Q: The target is the VapC45 PIN-like domain-containing protein from Chloroflexota.

Target sequence: MILLCDENIGIGVPDALKAVGYDAHSAVGMGWDGKPDVDWLAWAGGAGMLVLSRDKKMLRLSRERQAIIDNDVGIVFLTTGEEHSARVLLNMLRKWDALESLNSFEPRPFAKFLSPNGRISDSYRGLSL

Starting minibinder: MTARERLIEELESIVGPLIPVVRDASPAERRETIEAYMKRAAPEYSPEAIAIARAAAERELSQ

This is the structural model for those sequences.
């Protein structure tokens, strides 16, 4: 599994995951900082990456939502947008194998939600793909 | 269990208790509280696991 962390995840989480041997990257570290989300979503979908993001409002924005659909993006949203990066890192360490399975078997495009306690769901507060 | 798997388990054990520490600290106290926690944790874990956890905490504070 290749994980791509949206700018709003920061660089500390993907760097820590990489340090323990996971294939994790930051969109910032790959030169996408300051570029429209539709552009790196298209790239991530074409590369078959799993996207991690805090920004659930992409599912309400017609351009970004359509980019997820059109590019067969697999994306996981954190349910709490202000979740501390330490919790995010812990959840990614604990859930990596589950997310790897999801990325391998879930039909694309998909949007899933990861709660602070590690629950993965198909919808959150009326949001879904 | 591989050395990588042990490193991951150590990192989980360091990061788990850090969550309430960061959540309960004010922004002004957060850096000092994290550093005090890391100093207390350092003898109990491998230097590599502590280095990874410190780097993640430092990058988070700067963001």
């Amino acid at each position: 599994m290749i994980l791509l962390c949206d700018e709003n995840i920061g660089i500390g989480v993907p760097d820590a995951l990489k340090a323990v041997g996971y294939d994790a990257h930051s969109a910032v570290g790959m030169g996408w900082d300051g570029k429209p989300d539709v552009d790196w979503l298209a790239w991530a979908g074409g590369a078959g990456m799993l996207v991690l993001s805090r920004d659930k409002k992409m599912l309400r924005l017609s351009r970004e939502r359509q980019a997820i659909i059109d590019n067969d993006v697999g994306i996981v949203f954190l349910t709490t947008g202000e979740e501390h990066s330490a919790r995010v890192l812990l959840n990614m360490l604990r859930k990596w194998d589950a997310l790897e399975s999801l990325n391998s078997f879930e039909p694309r495009p998909f949007a899933k939600f990861l709660s602070p306690n590690g629950r993965i769901s198909d919808s959150y507060r009326g949001l879904s793909l | 269990m591989t050395a990588r798997e042990r490193l991951i388990e150590e990192l989980e054990s360091i990061v788990g208790p850090l969550i309430p520490v960061v959540r309960d600290a004010s922004p002004a106290e957060r850096r000092e509280t994290i550093e005090a926690y890391m100093k207390r944790a350092a003898p109990e874990y491998s230097p590599e696991a502590i280095a990874i956890a410190r780097a993640a905490a430092e990058r988070e504070l700067s963001q």

A: All structures and binding outcomes here are computed predictions, not measurements.

Q: The first step changes the binder's A to S at position 56 and E to Y at position 60, both in helix 3. A56 grazes the target's G12, A16 and L89, and E60 grazes H84 and S85. Which is predicted to bind more strongly, variant or start?

A: Neither; they look equivalent, so the start remains the running best. Y60 rests against the target's H84, S85 and A86, but S56, still small, only brushes A16 and L89.

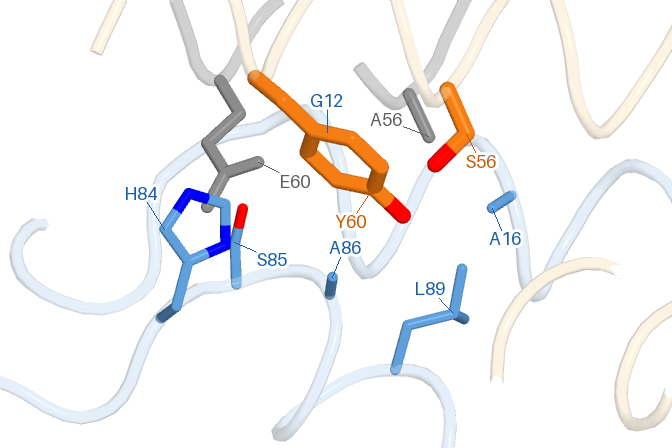
E to Y at position 60 and A to S at position 56, with old side chains gray, new ones orange and target residues, including H84, S85 and L89, blue. Each close-up shows one of several predicted models, with close polar atoms joined by dashes; the text goes by what most predictions agree on, which may be fewer bonds.

Q: Next come R to M at position 23, a loop site free of the target, and R to K at position 59. R59 meets the target's I11 and G12 and forms a salt bridge with D15. What does this do to predicted binding?

A: It strengthens it greatly, making this the running best. K59 keeps those contacts, and M23 just brushes the target's H84. The contacts don't explain so large a gain.

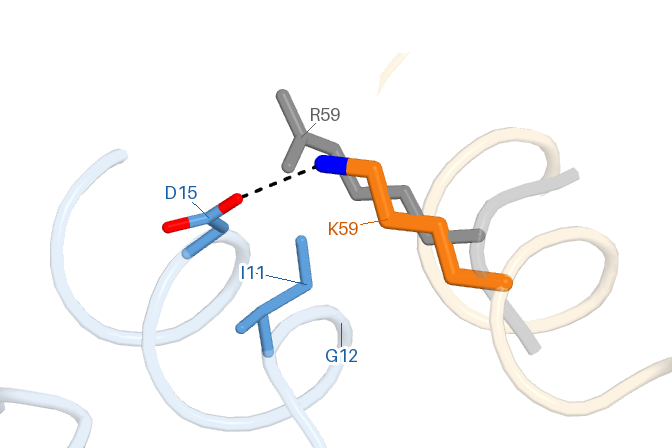
R to K at position 59, with the target's I11, G12 and D15.

Q: In helix 1, L18 grazes the target's A86, and I19 lies against A86, R87 and L90. Do L to V at position 18 and I to A at position 19 reduce predicted affinity?

A: Yes, sharply, and both are dropped. The variant has no reliable modelled placement. Shrinking two neighboring hydrophobic side chains probably removes too much packing.

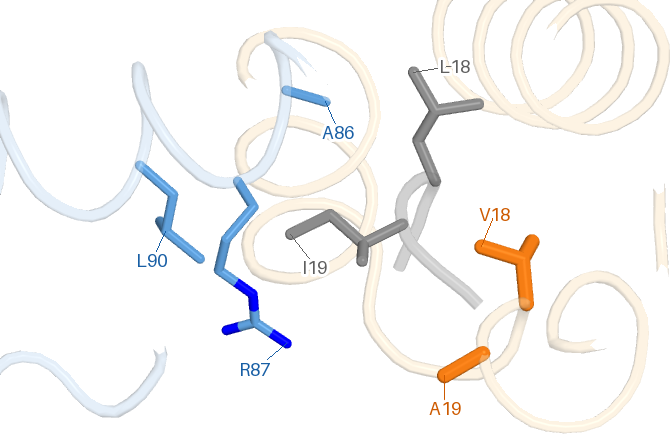
L to V at position 18 and I to A at position 19, overlaid on the earlier pose beside the target's A86, R87 and L90.

Q: The binder's E12 touches the target's L90 and L93 and pairs with R94, while L61 skims H84. How would you describe the impact of E to R at position 12 with L to Y at position 61?

A: Negative, most likely, so the running best stands. The binder sits differently, and neither new residue holds a contact. R12 may be repelled by the target's R94, though Y61 could also contribute.

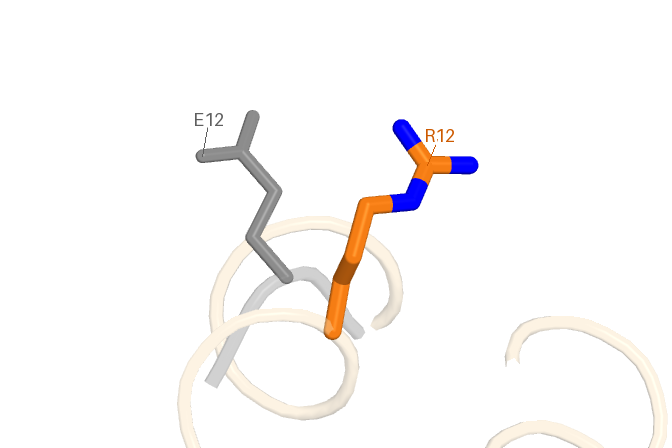
E to R at position 12, with the old binder overlaid on the new pose and no target residue near enough to draw.

Q: Rank V to G at position 22 with A to F at position 56 against the running best. V22, in the loop, touches the target's H84, and A56's backbone hydrogen-bonds to S85.

A: The variant is predicted to be stronger and becomes the running best. G22 loses its contact, but F56 reaches the target's G12, V13, A16, S85, A86 and L89. The ring plausibly fills a hydrophobic hollow that alanine leaves empty, though the glycine's share is unknown.

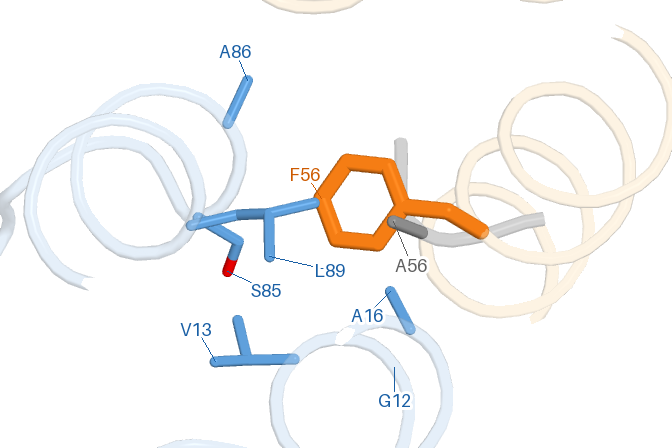
A to F at position 56, among the target's G12, V13, A16, S85, A86 and L89.

Q: The binder's R4 hydrogen-bonds to the backbone of the target's V20 and G21 and touches Y22; F56 occupies that hollow. What do R to P at position 4 and F to R at position 56 do to predicted binding?

A: They weaken it greatly and are discarded. No dependable pose emerges. Proline cannot supply arginine's hydrogen bonds, and burying a charge among nonpolar residues is probably costly.

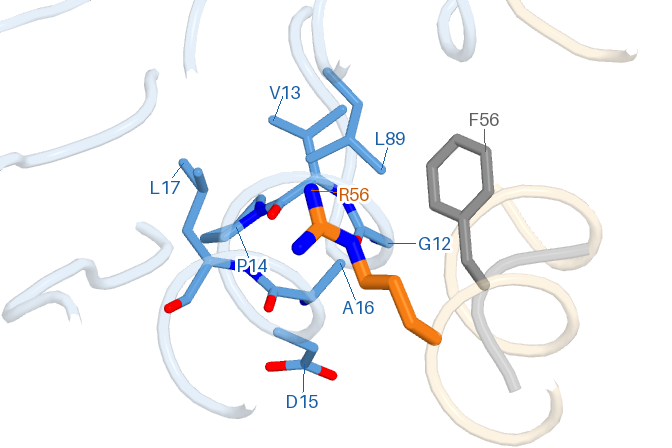
F to R at position 56, overlaid on the earlier pose near the target's V13, A16 and L89.

Q: The binder's L11 leans on the target's L93, while M23 has no lasting contact. Do L to V at position 11 and M to Y at position 23 reduce predicted affinity?

A: Yes, by a lot, so neither is kept. V11 only grazes the target's L90 and L93, Y23 makes no contact, and the binder's R4 loses its hydrogen bonds. Valine may be too short to seat helix 1.

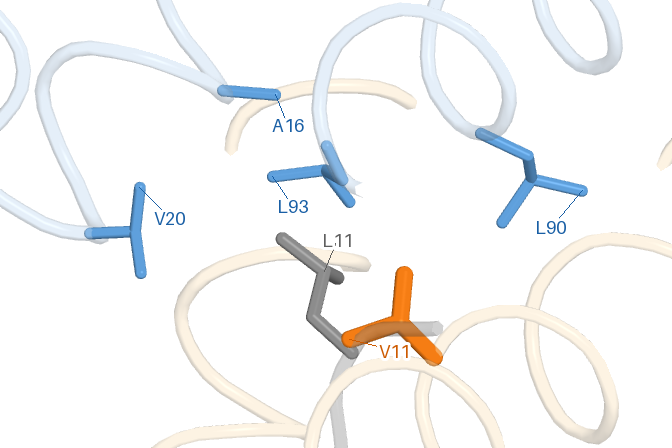
L to V at position 11, with the target's A16, V20, L90 and L93.

Q: What is the impact of F to Y at position 56, in the hollow, with E to I at position 60, where the glutamate hydrogen-bonds to the target's S85?

A: Negative, most likely; the running best stays. Y56 gains hydrogen bonds to the target's S85 and A86 but loses V13, and I60 merely skims H84 and S85. The hydroxyl may suit the hollow poorly, or the glutamate's bond may be missed.

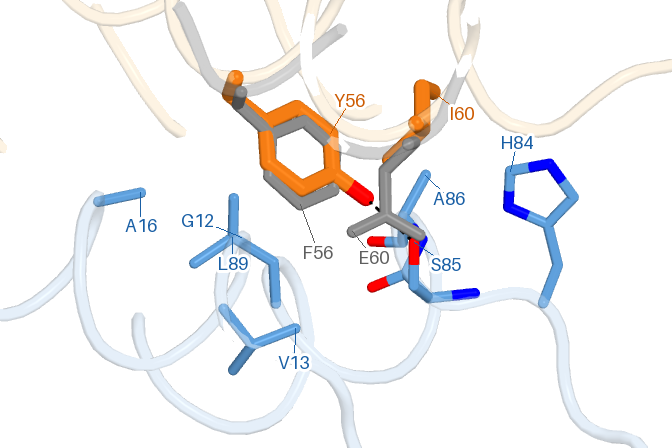
F to Y at position 56 and E to I at position 60, near the target's V13, S85 and A86.

Q: Rank I to F at position 8 with E to Y at position 12 against the running best. I8 nestles against the target's V20 and Y22, and E12 meets L90, L93 and R94.

A: The running best is predicted to bind more strongly and is retained. F8 trades the target's V20 and Y22 for L93, while Y12 keeps both leucines without the salt bridge. Two rings may be too bulky for this face of helix 1.

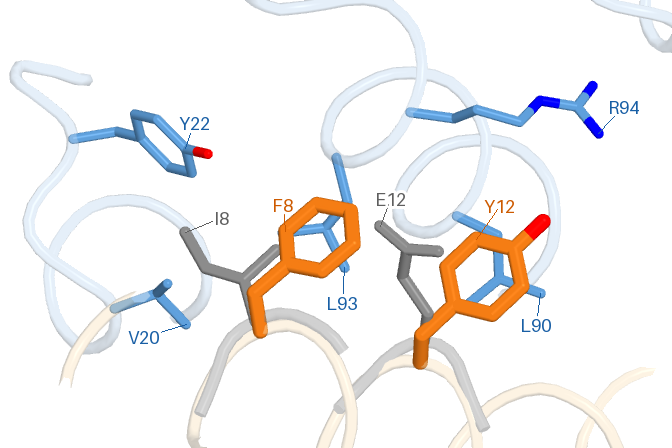
I to F at position 8 and E to Y at position 12, with the target's V20, Y22, L90, L93 and R94.

Q: The binder's V15 sits against the target's A86 and L89; R30, in helix 2, is free of the target. What do V to L at position 15 and R to Y at position 30 do to predicted binding?

A: They weaken it and are set aside. Y30 hydrogen-bonds to the target's H84, but L15 shifts to L90, and the binder's I8 loses the target's V20. The longer leucine may nudge helix 1 out of place.

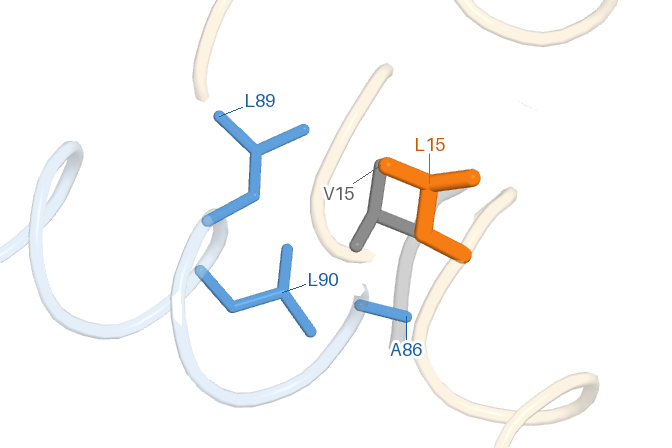
V to L at position 15, with the target's A86, L89 and L90.

Q: I8 touches the target's V20 and Y22, and E60 bonds to S85. Do I to M at position 8 and E to Q at position 60 reduce predicted affinity?

A: Yes, they reduce it, and neither carries forward. M8 reaches the target's Y22 and L93 but not V20, and Q60 disengages. Like phenylalanine, methionine seems to fit beside V20 less well than isoleucine, although the lost bond to S85 may also count.

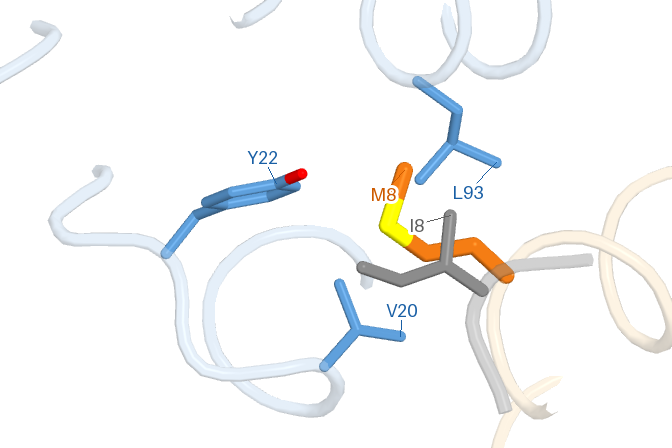
I to M at position 8, with the target's V20, Y22 and L93.

Q: How would you describe E to Q at position 12 with A to R at position 55? E12 has the target's L90, L93 and R94 as partners, while A55, in helix 3, has none.

A: Positive, most likely, and this becomes the running best. Q12 stays against both leucines without the salt bridge, and R55 brushes the target's A19. The bridge appears dispensable, but the contacts leave the gain unexplained.

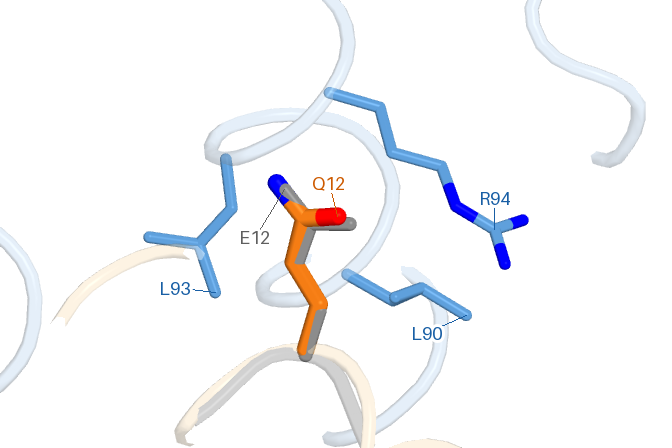
E to Q at position 12, with the target's L90, L93 and R94.

Q: Rank V to S at position 21 with L to K at position 61 against the running best. The loop residue V21 hydrogen-bonds through its backbone to the target's H84, which L61 also touches.

A: The running best is predicted to be far stronger and stays. The variant cannot be placed with confidence. Serine could keep a backbone bond, so losing nonpolar bulk around the histidine is a likelier cause.

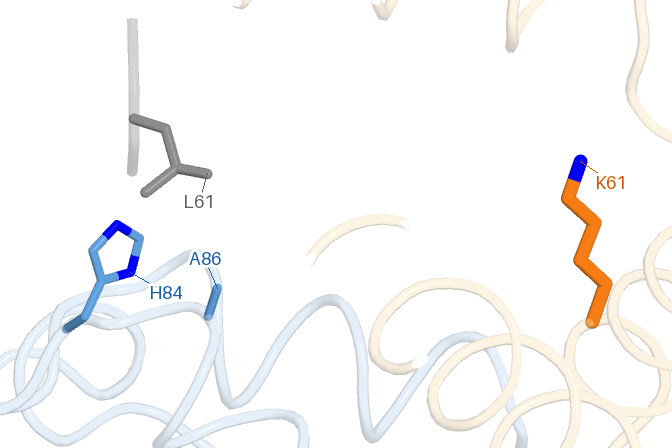
L to K at position 61, overlaid on the earlier pose beside the target's H84 and A86.

Q: F56 fills the hollow, and E60 now hydrogen-bonds to the target's S85 and the backbone of I11 and G12. What do F to V at position 56 and E to P at position 60 do to predicted binding?

A: They weaken it severely and are dropped. The binder's placement becomes uncertain. Valine probably underfills the hollow, while proline removes the hydrogen bonds and may distort helix 3.

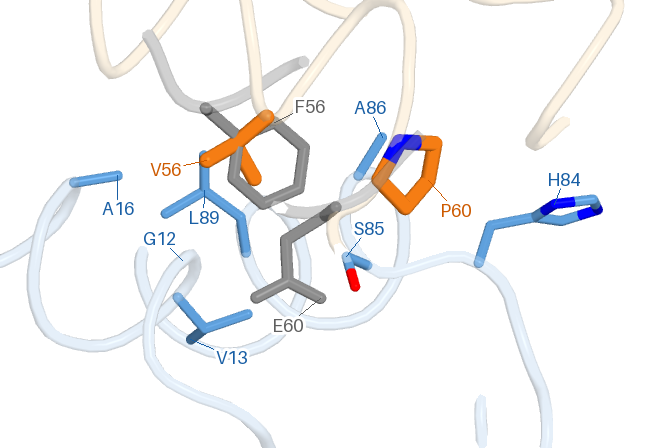
F to V at position 56 and E to P at position 60, near the target's G12, A16, S85 and L89.

Q: V21 has its backbone bond to the target's H84, and I52, in helix 3, covers A16 and A19. Do V to A at position 21 and I to T at position 52 reduce predicted affinity?

A: Yes, greatly, so the running best holds. T52 hardly reaches the two alanines, and the binder's A21 and I19 both lack the earlier bonds to the target's H84. Smaller, polar threonine probably covers that nonpolar patch poorly.

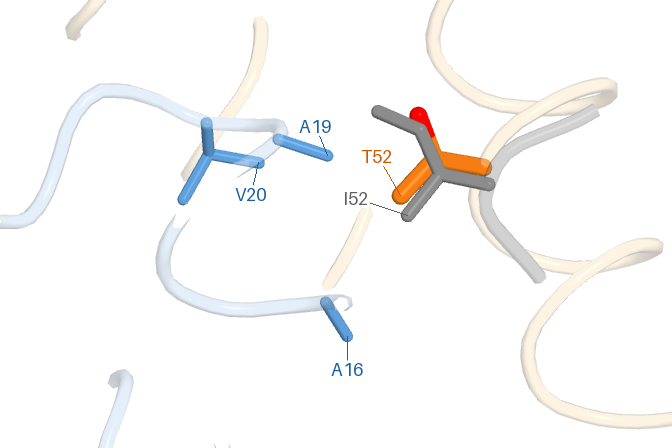
I to T at position 52, with the target's A16, A19 and V20.

Q: What is the impact of G to A at position 16, which skims the target's L90, with Y to E at position 37, a helix 2 site outside the interface?

A: Negligible, most likely, and they are not adopted. The binder's A16 still only skims the target's L90, and E37 touches nothing on it. Both sites seem peripheral.

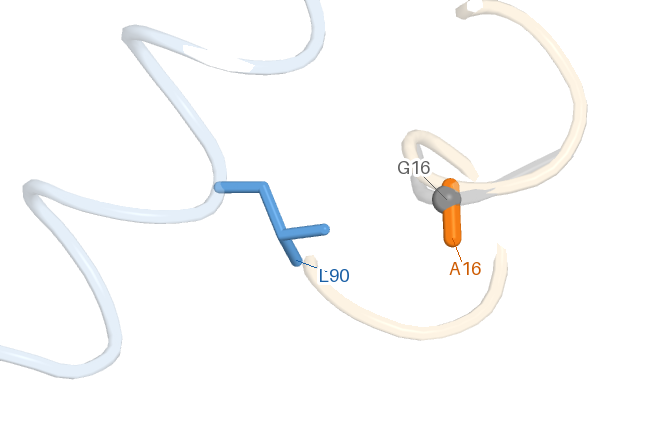
G to A at position 16, beside the target's L90.

Q: Rank E to R at position 32, in helix 2, with I to V at position 50, in helix 3, against the running best. Neither old residue engages the target.

A: They look equivalent in the prediction, so the running best stays. The new residues make no contact either, which probably explains why even a charge reversal passes unnoticed.

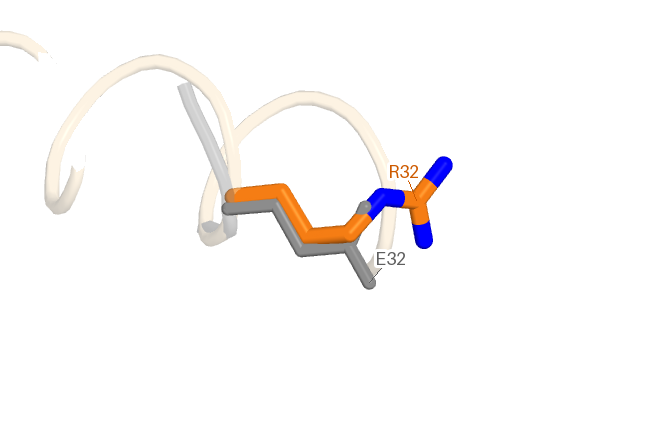
E to R at position 32, with no target residue near enough to draw.

Q: Q12 rests on the target's L90 and L93, and K59 meets I11, G12 and D15. What do Q to E at position 12 and K to R at position 59 do to predicted binding?

A: Nothing notable, and the running best is kept. E12 regains the salt bridge to the target's R94, and R59 keeps the one to D15. Since both reversions are tolerated together, the earlier gains may owe more to the binder's M23 and R55, though neither is tested alone.

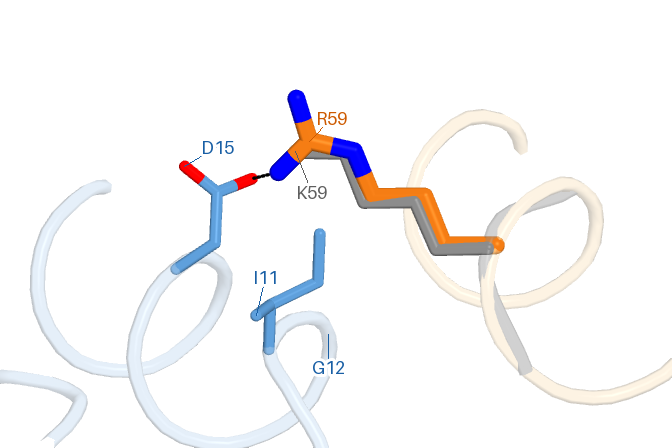
K to R at position 59, with the target's I11, G12 and D15.

Q: R4 bonds to the backbone of the target's V20 and G21, and the binder's V21 to the target's H84. Do R to Q at position 4 and V to A at position 21 reduce predicted affinity?

A: No, they leave it about as is, and the running best stands. Q4 keeps the bond to the target's V20, while A21 loses its contact. Alanine is tolerated here, which points to threonine at position 52 as the main cause of that earlier loss.

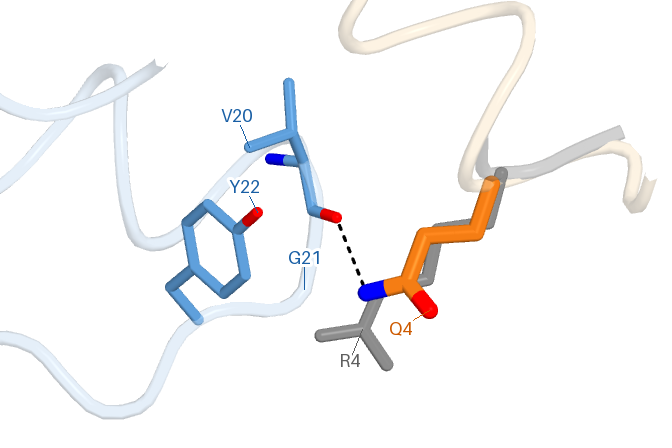
R to Q at position 4, with the target's V20, G21 and Y22.

Q: Which design is best overall?

A: The one carrying M23, K59, G22, F56, Q12 and R55. It has a confidently modelled interface and is predicted to bind far more strongly than the start.

Final sequence: MTARERLIEELQSIVGPLIPVGMDASPAERRETIEAYMKRAAPEYSPEAIAIARRFAEKELSQ

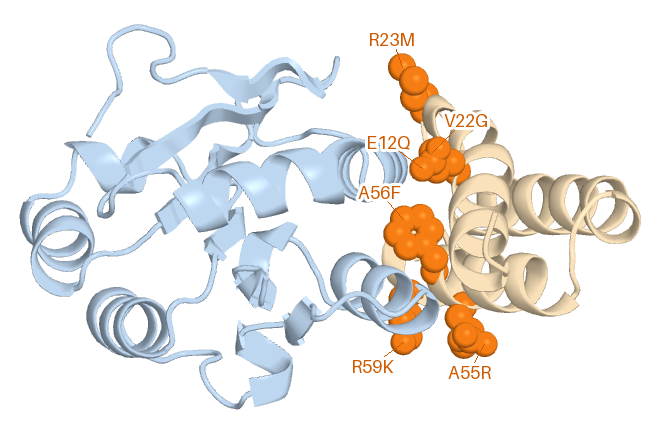
The whole final complex, with the target pale blue, the binder pale orange and side chains that differ from the start as orange spheres.

Q: What does this target want from a binder?

A: The predictions favor closely fitted hydrophobic side chains from helices 1 and 3, although paired changes leave individual roles partly inferred. On helix 3, that means phenylalanine at position 56 in the hollow by the target's V13, A16 and L89, isoleucine at 52 over A16 and A19, and leucine at 61 against H84. On helix 1, it means isoleucine at 8 beside the target's V20 and Y22, leucine at 11 against L93, compact valine at 15 by A86 and L89, and isoleucine at 19 by A86 and R87.

Around this core, they favor lysine or arginine at 59 for the target's D15, glutamate at 60 near S85, glutamine or glutamate at 12, and a hydrogen-bond donor at 4. M23, G22 and R55 accompany gains that their contacts don't explain. The predictions argue against shrinking the hydrophobic anchors or making them polar, longer or bulkier residues at 8 and 15, arginine at 12 or 56, and proline in the contacting helices.